Biochemist: The target is a BON domain-containing protein from Paraburkholderia: MKNRYIPLLFALLAAQTLLSTTPTFAQPQAPQGASLPSLRDLKHPSPEDKQLIKAVRRKLSRTAGLNPSSVSVLAHNGIIVLTGTVPTQDEIGLATSAASQVPGVTSVIDKLTIRAPI

The starting antibody Fv is: VH: EVQLVQSGAEVKKPGESLKISCKGSGYSFLFPDMGWVRQMPGKGLEWMGDIMPVLDHITYSEKFKVQVTISADKSISTAYLQWSSLKASDTAMYYCARYVTLTTGGGTILEMYWGQGTLVTVSS VL: DIVMTQTPLSLSVTPGQPASISCRSSQSLLTGLGNNDLHWYLQKPGQSPQLLIYKASNRASGVPDRFSGSGSGTDFTLKISRVEAEDVGVYYCSQDYNNVWTFGQGTKVEIK

Structural biologist: All structures and binding outcomes here are computed predictions, not laboratory measurements.

Biochemist: Numbering runs sequentially along each chain, with H: and L: marking the antibody's heavy and light chains and target residues unprefixed. Claim: H:L102N + L:S61Y is a better predicted binder than the start. Agree or disagree?

Structural biologist: Disagree; it is predicted to bind worse. H:L102 in CDR-H3 rests against I109, whereas asparagine only grazes S107 and V108. In CDR-L2, tyrosine brushes A26 through Q29, where serine has no steady contact. Losing the hydrophobic pairing may be the cost, but neither mutation is tested alone.

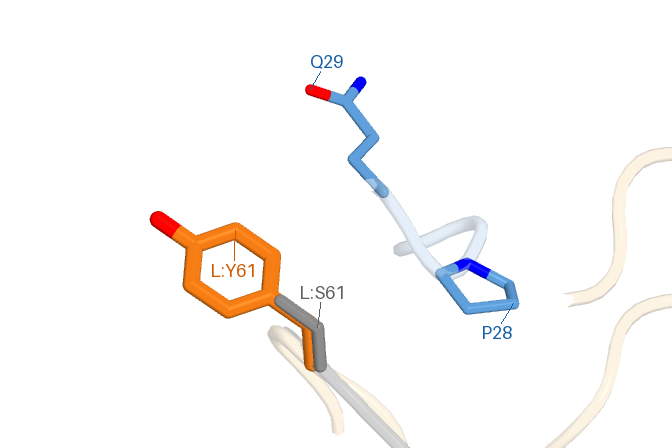
L:S61Y near P28 and Q29, with the old binder overlaid on the new pose, the old side chain gray, the new orange and target residues blue. In every panel, a dashed line is a polar contact in that particular model; the text counts only contacts that most of the models share.

Biochemist: If we make H:M52L + L:N99K, do we lose predicted affinity?

Structural biologist: No, we gain it in the prediction, and this becomes the working design. Leucine in CDR-H2 keeps methionine's contact with K111. In CDR-L3, lysine retains the hydrogen bond to the L112 backbone, lies along D110, K111 and T113, and forms a salt bridge with D110. Charge pairing is a plausible explanation, though either mutation could contribute.

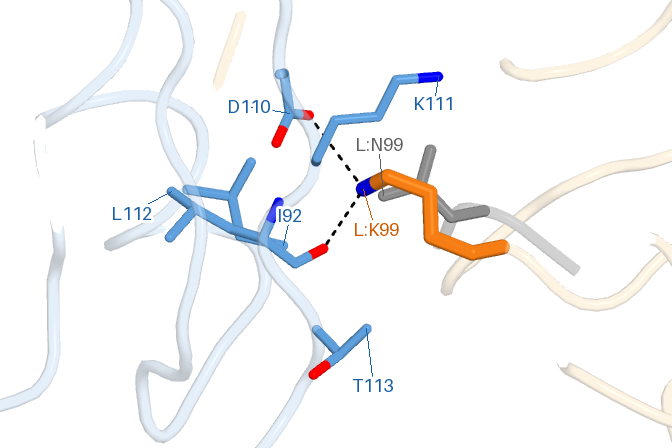
L:N99K with I92 and D110 through T113.

Biochemist: Sort H:S28W + H:T101W into one of three predicted bins: stronger binder, weaker binder or no change.

Structural biologist: Weaker, by a large predicted margin. In CDR-H1, tryptophan leans on L36 and S38, where serine only skims S38. At H:101 in CDR-H3, both residues merely graze V108 through D110. The pose shifts and L:L33 loses T96, so the added bulk may disturb the wider fit.

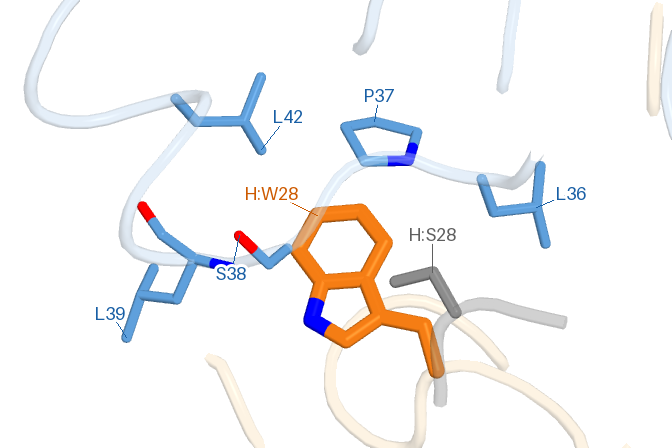
H:S28W with L36 through L39 and L42.

Biochemist: Is L:G32S expected to strengthen binding?

Structural biologist: No, it is expected to weaken it. This CDR-L1 glycine makes a backbone hydrogen bond to Q89. Serine instead sits against D90 and bonds to its backbone. The loop may need glycine's small size or flexibility.

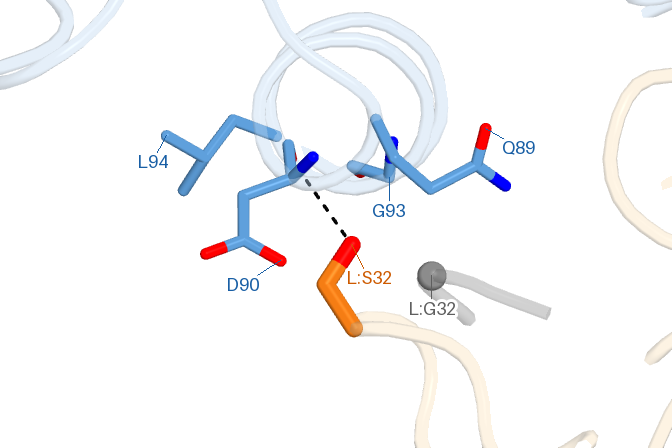
L:G32S with Q89, D90, G93 and L94.

Biochemist: Claim: H:T103M is predicted to bind better than the working design. Agree or disagree?

Structural biologist: Disagree; modelled binding is worse. This CDR-H3 threonine touches T96 and hydrogen-bonds to V108, backbone to backbone. Methionine keeps both and adds contact with S100 and V108. The longer side chain may fit less comfortably between the target's helix and strand.

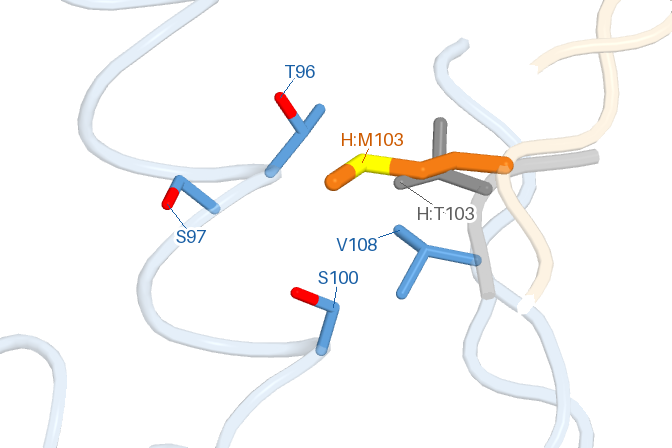
H:T103M with T96, S97, S100 and V108.

Biochemist: If we make H:V100I + H:T104I, does computed affinity fall?

Structural biologist: Yes, computed affinity falls. Both sit in CDR-H3. Isoleucine at H:100 meets I109 just as valine does, but at H:104 a steady contact with S107 fades to a light touch on T106 and S107. Threonine may suit those polar neighbours better, although the pair leaves the blame unsettled.

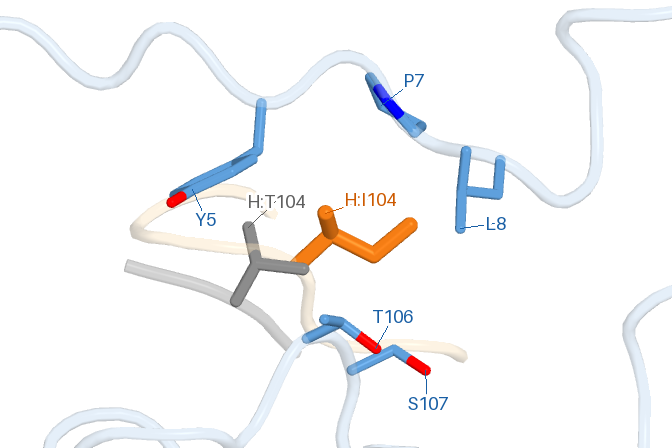
H:T104I with Y5, P7, L8, T106 and S107.

Biochemist: Which predicted bin takes H:L30P + H:D33W: stronger, weaker or unchanged?

Structural biologist: A far weaker predicted binder. In CDR-H1, proline keeps leucine's contact with L39 and adds S38. Tryptophan lies against K111 and T113 but gives up aspartate's salt bridge to K111, and H:V100 loses I109. The missing charge is a reasonable suspect, though proline could also constrain the loop.

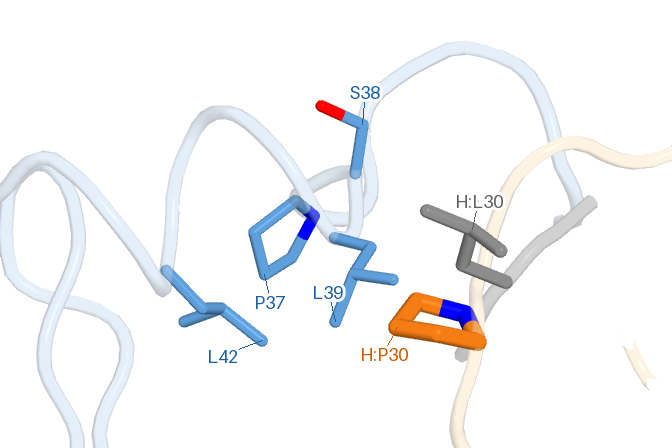
H:L30P with P37, S38, L39 and L42.

Biochemist: Is L:G32H likely to strengthen modelled binding?

Structural biologist: No, modelled binding weakens. Histidine reaches G93 and L94 on the helix, but glycine's bond to Q89 disappears, as does the contact of H:V100 with I109. With both serine and histidine faring worse, this position seems to prefer having no side chain.

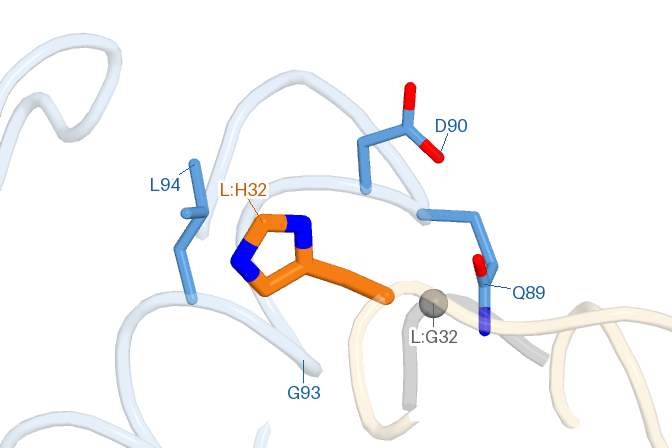
L:G32H with Q89, D90, G93 and L94.

Biochemist: Claim: H:G105R is a better predicted binder than the working design. Agree or disagree?

Structural biologist: Agree, it is predicted to bind better, and it carries forward. This CDR-H3 glycine has no steady partner. Arginine lies against Q101 and hydrogen-bonds to the V102 backbone. Its length and hydrogen-bond donors probably let it engage the end of the helix, beyond glycine's reach.

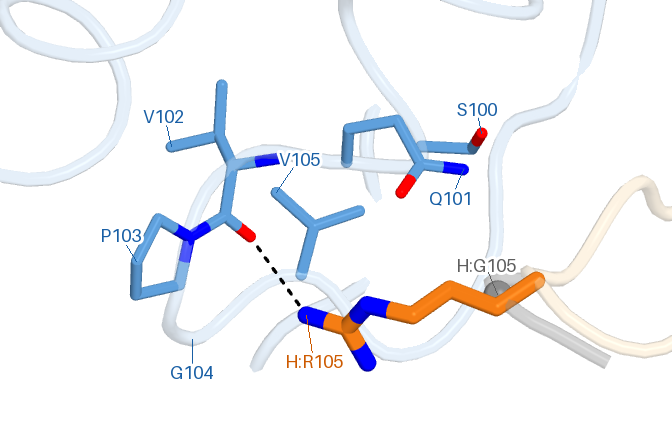
H:G105R with S100 through V105.

Biochemist: If we make H:Y27Q, do we lose predicted affinity?

Structural biologist: No, predicted affinity is about the same, and the working design keeps tyrosine. Neither residue at this CDR-H1 position touches the target consistently, which may be why exchanging a ring for an amide matters little.

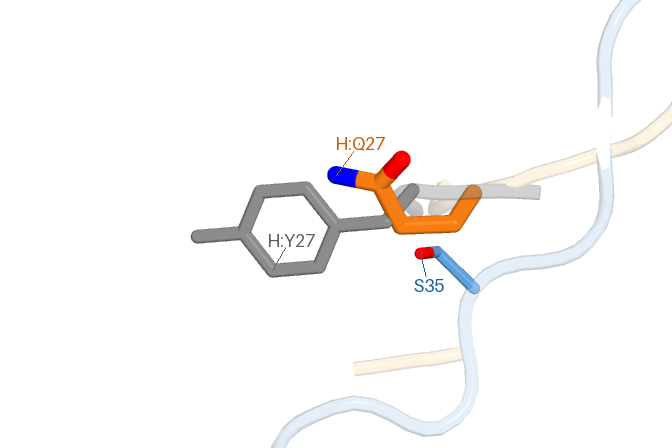
H:Y27Q with S35.

Biochemist: Sort H:L55V by predicted binding: stronger, weaker or no change.

Structural biologist: No appreciable change is predicted, so leucine stays. It reaches from CDR-H2 to T83, while the shorter valine only skims L74 and T83. H:P32 also loses L36, suggesting that neither contact contributes much.

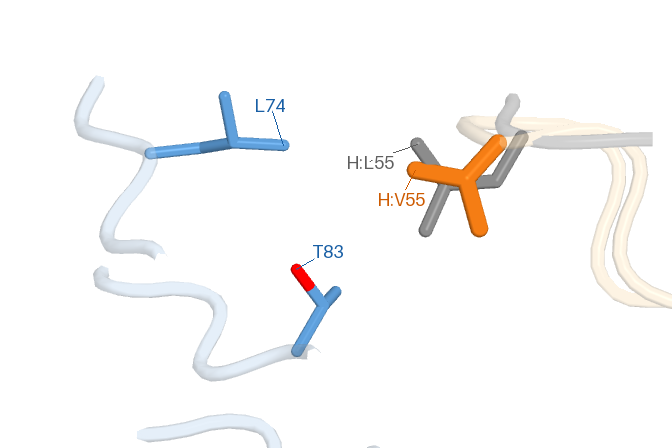
H:L55V near L74 and T83, with the old binder overlaid on the new pose.

Biochemist: Is H:T103Y expected to strengthen binding?

Structural biologist: No, predicted binding is far worse. Tyrosine preserves the T96 contact and V108 backbone bond, and also presses against V108 and D110. Elsewhere, H:S28 loses L36, H:L30 loses S38 and H:V100 loses I109. Together with methionine's result, this suggests that bulk here pushes the binder out of register.

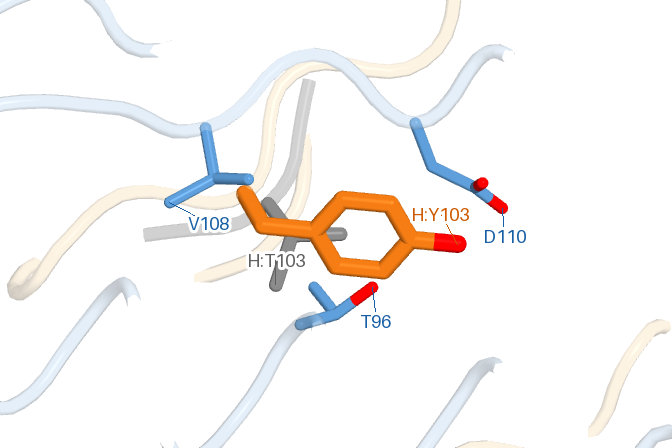
H:T103Y with T96, V108 and D110.

Biochemist: Claim: H:P32N is predicted to bind better than the working design. Agree or disagree?

Structural biologist: Agree, computed binding improves, and the mutation is kept. Proline in CDR-H1 touches L36, while asparagine has no steady partner, so its own contacts don't explain the gain. As the pose shifts, H:F31 gains L74 and H76, H:L30 trades S38 and L39 for P37, and H:S28 leaves L36. Removing proline's constraint may let the neighbouring phenylalanine settle against the strands.

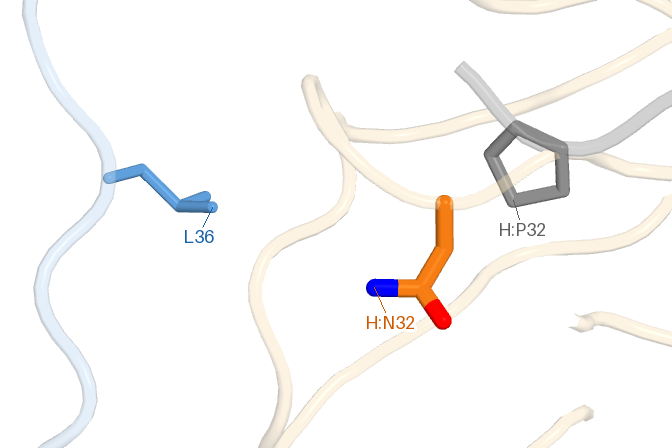
H:P32N with L36.

Biochemist: If we make H:L52Y, do we lose predicted affinity?

Structural biologist: No, predicted affinity roughly holds, and leucine stays. Both residues lie against K111, as methionine does, perhaps using the lysine's hydrocarbon stem. Other contacts rearrange: H:F31 exchanges L74 and I79 for L42, and H:R105 bonds to the backbone of S100 instead of V102. These changes may cancel out.

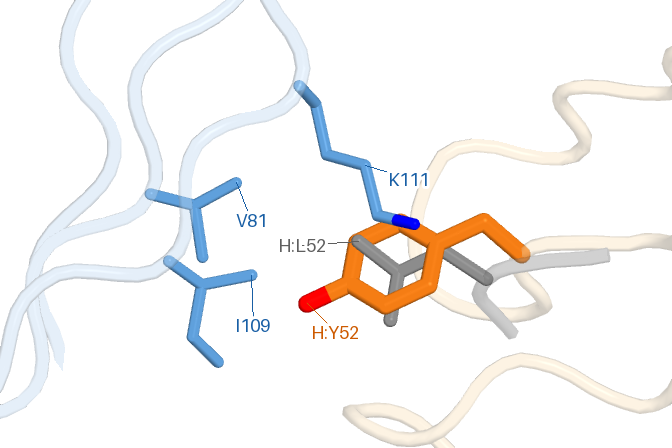
H:L52Y with V81, I109 and K111.

Biochemist: Which design ranks best overall?

Structural biologist: The one carrying H:P32N + H:M52L + H:G105R + L:N99K. It is predicted to bind far better than the start, and its interface is modelled with confidence. Its sequence is: VH: EVQLVQSGAEVKKPGESLKISCKGSGYSFLFNDMGWVRQMPGKGLEWMGDILPVLDHITYSEKFKVQVTISADKSISTAYLQWSSLKASDTAMYYCARYVTLTTRGGTILEMYWGQGTLVTVSS VL: DIVMTQTPLSLSVTPGQPASISCRSSQSLLTGLGNNDLHWYLQKPGQSPQLLIYKASNRASGVPDRFSGSGSGTDFTLKISRVEAEDVGVYYCSQDYNKVWTFGQGTKVEIK

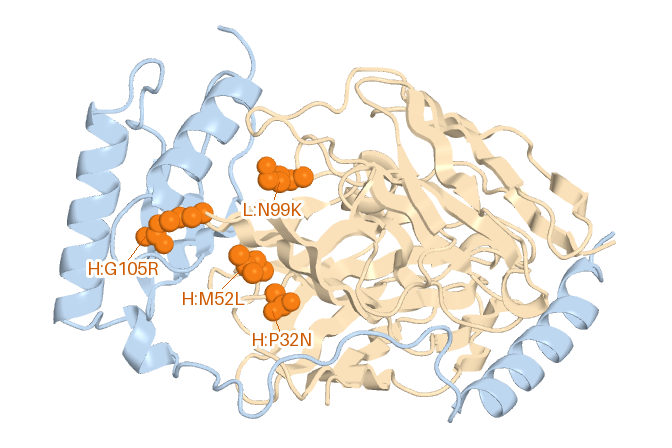
The whole final complex, with the target pale blue, the binder pale orange and side chains that differ from the start as orange spheres.

Biochemist: What does this target want from a binder?

Structural biologist: The predictions favor a close fit along the strand from S107 to D110. Hydrophobic H:V100 and H:L102 cover I109, compact H:T103 pairs its backbone with V108, and polar H:T104 meets S107. Complementary charges sit alongside, L:K99 for D110 and H:D33 for K111, with leucine or tyrosine at H:52 flanking K111.

Around that core, they favor aromatic H:F31 against the patch including L74, I79 and V81, asparagine over proline at H:32, a long hydrogen-bond donor at H:105, and glycine at L:32 beside Q89. Light-chain framework residues also surround F25, though no step tests them.

They argue against enlarging H:103 or L:32 and, less certainly because those mutations come paired, against adding tryptophans or giving up the charge at H:33 or the hydrophobic side chain at H:102. Every step shifts the pose, so a new local contact is best judged by what happens across the whole interface.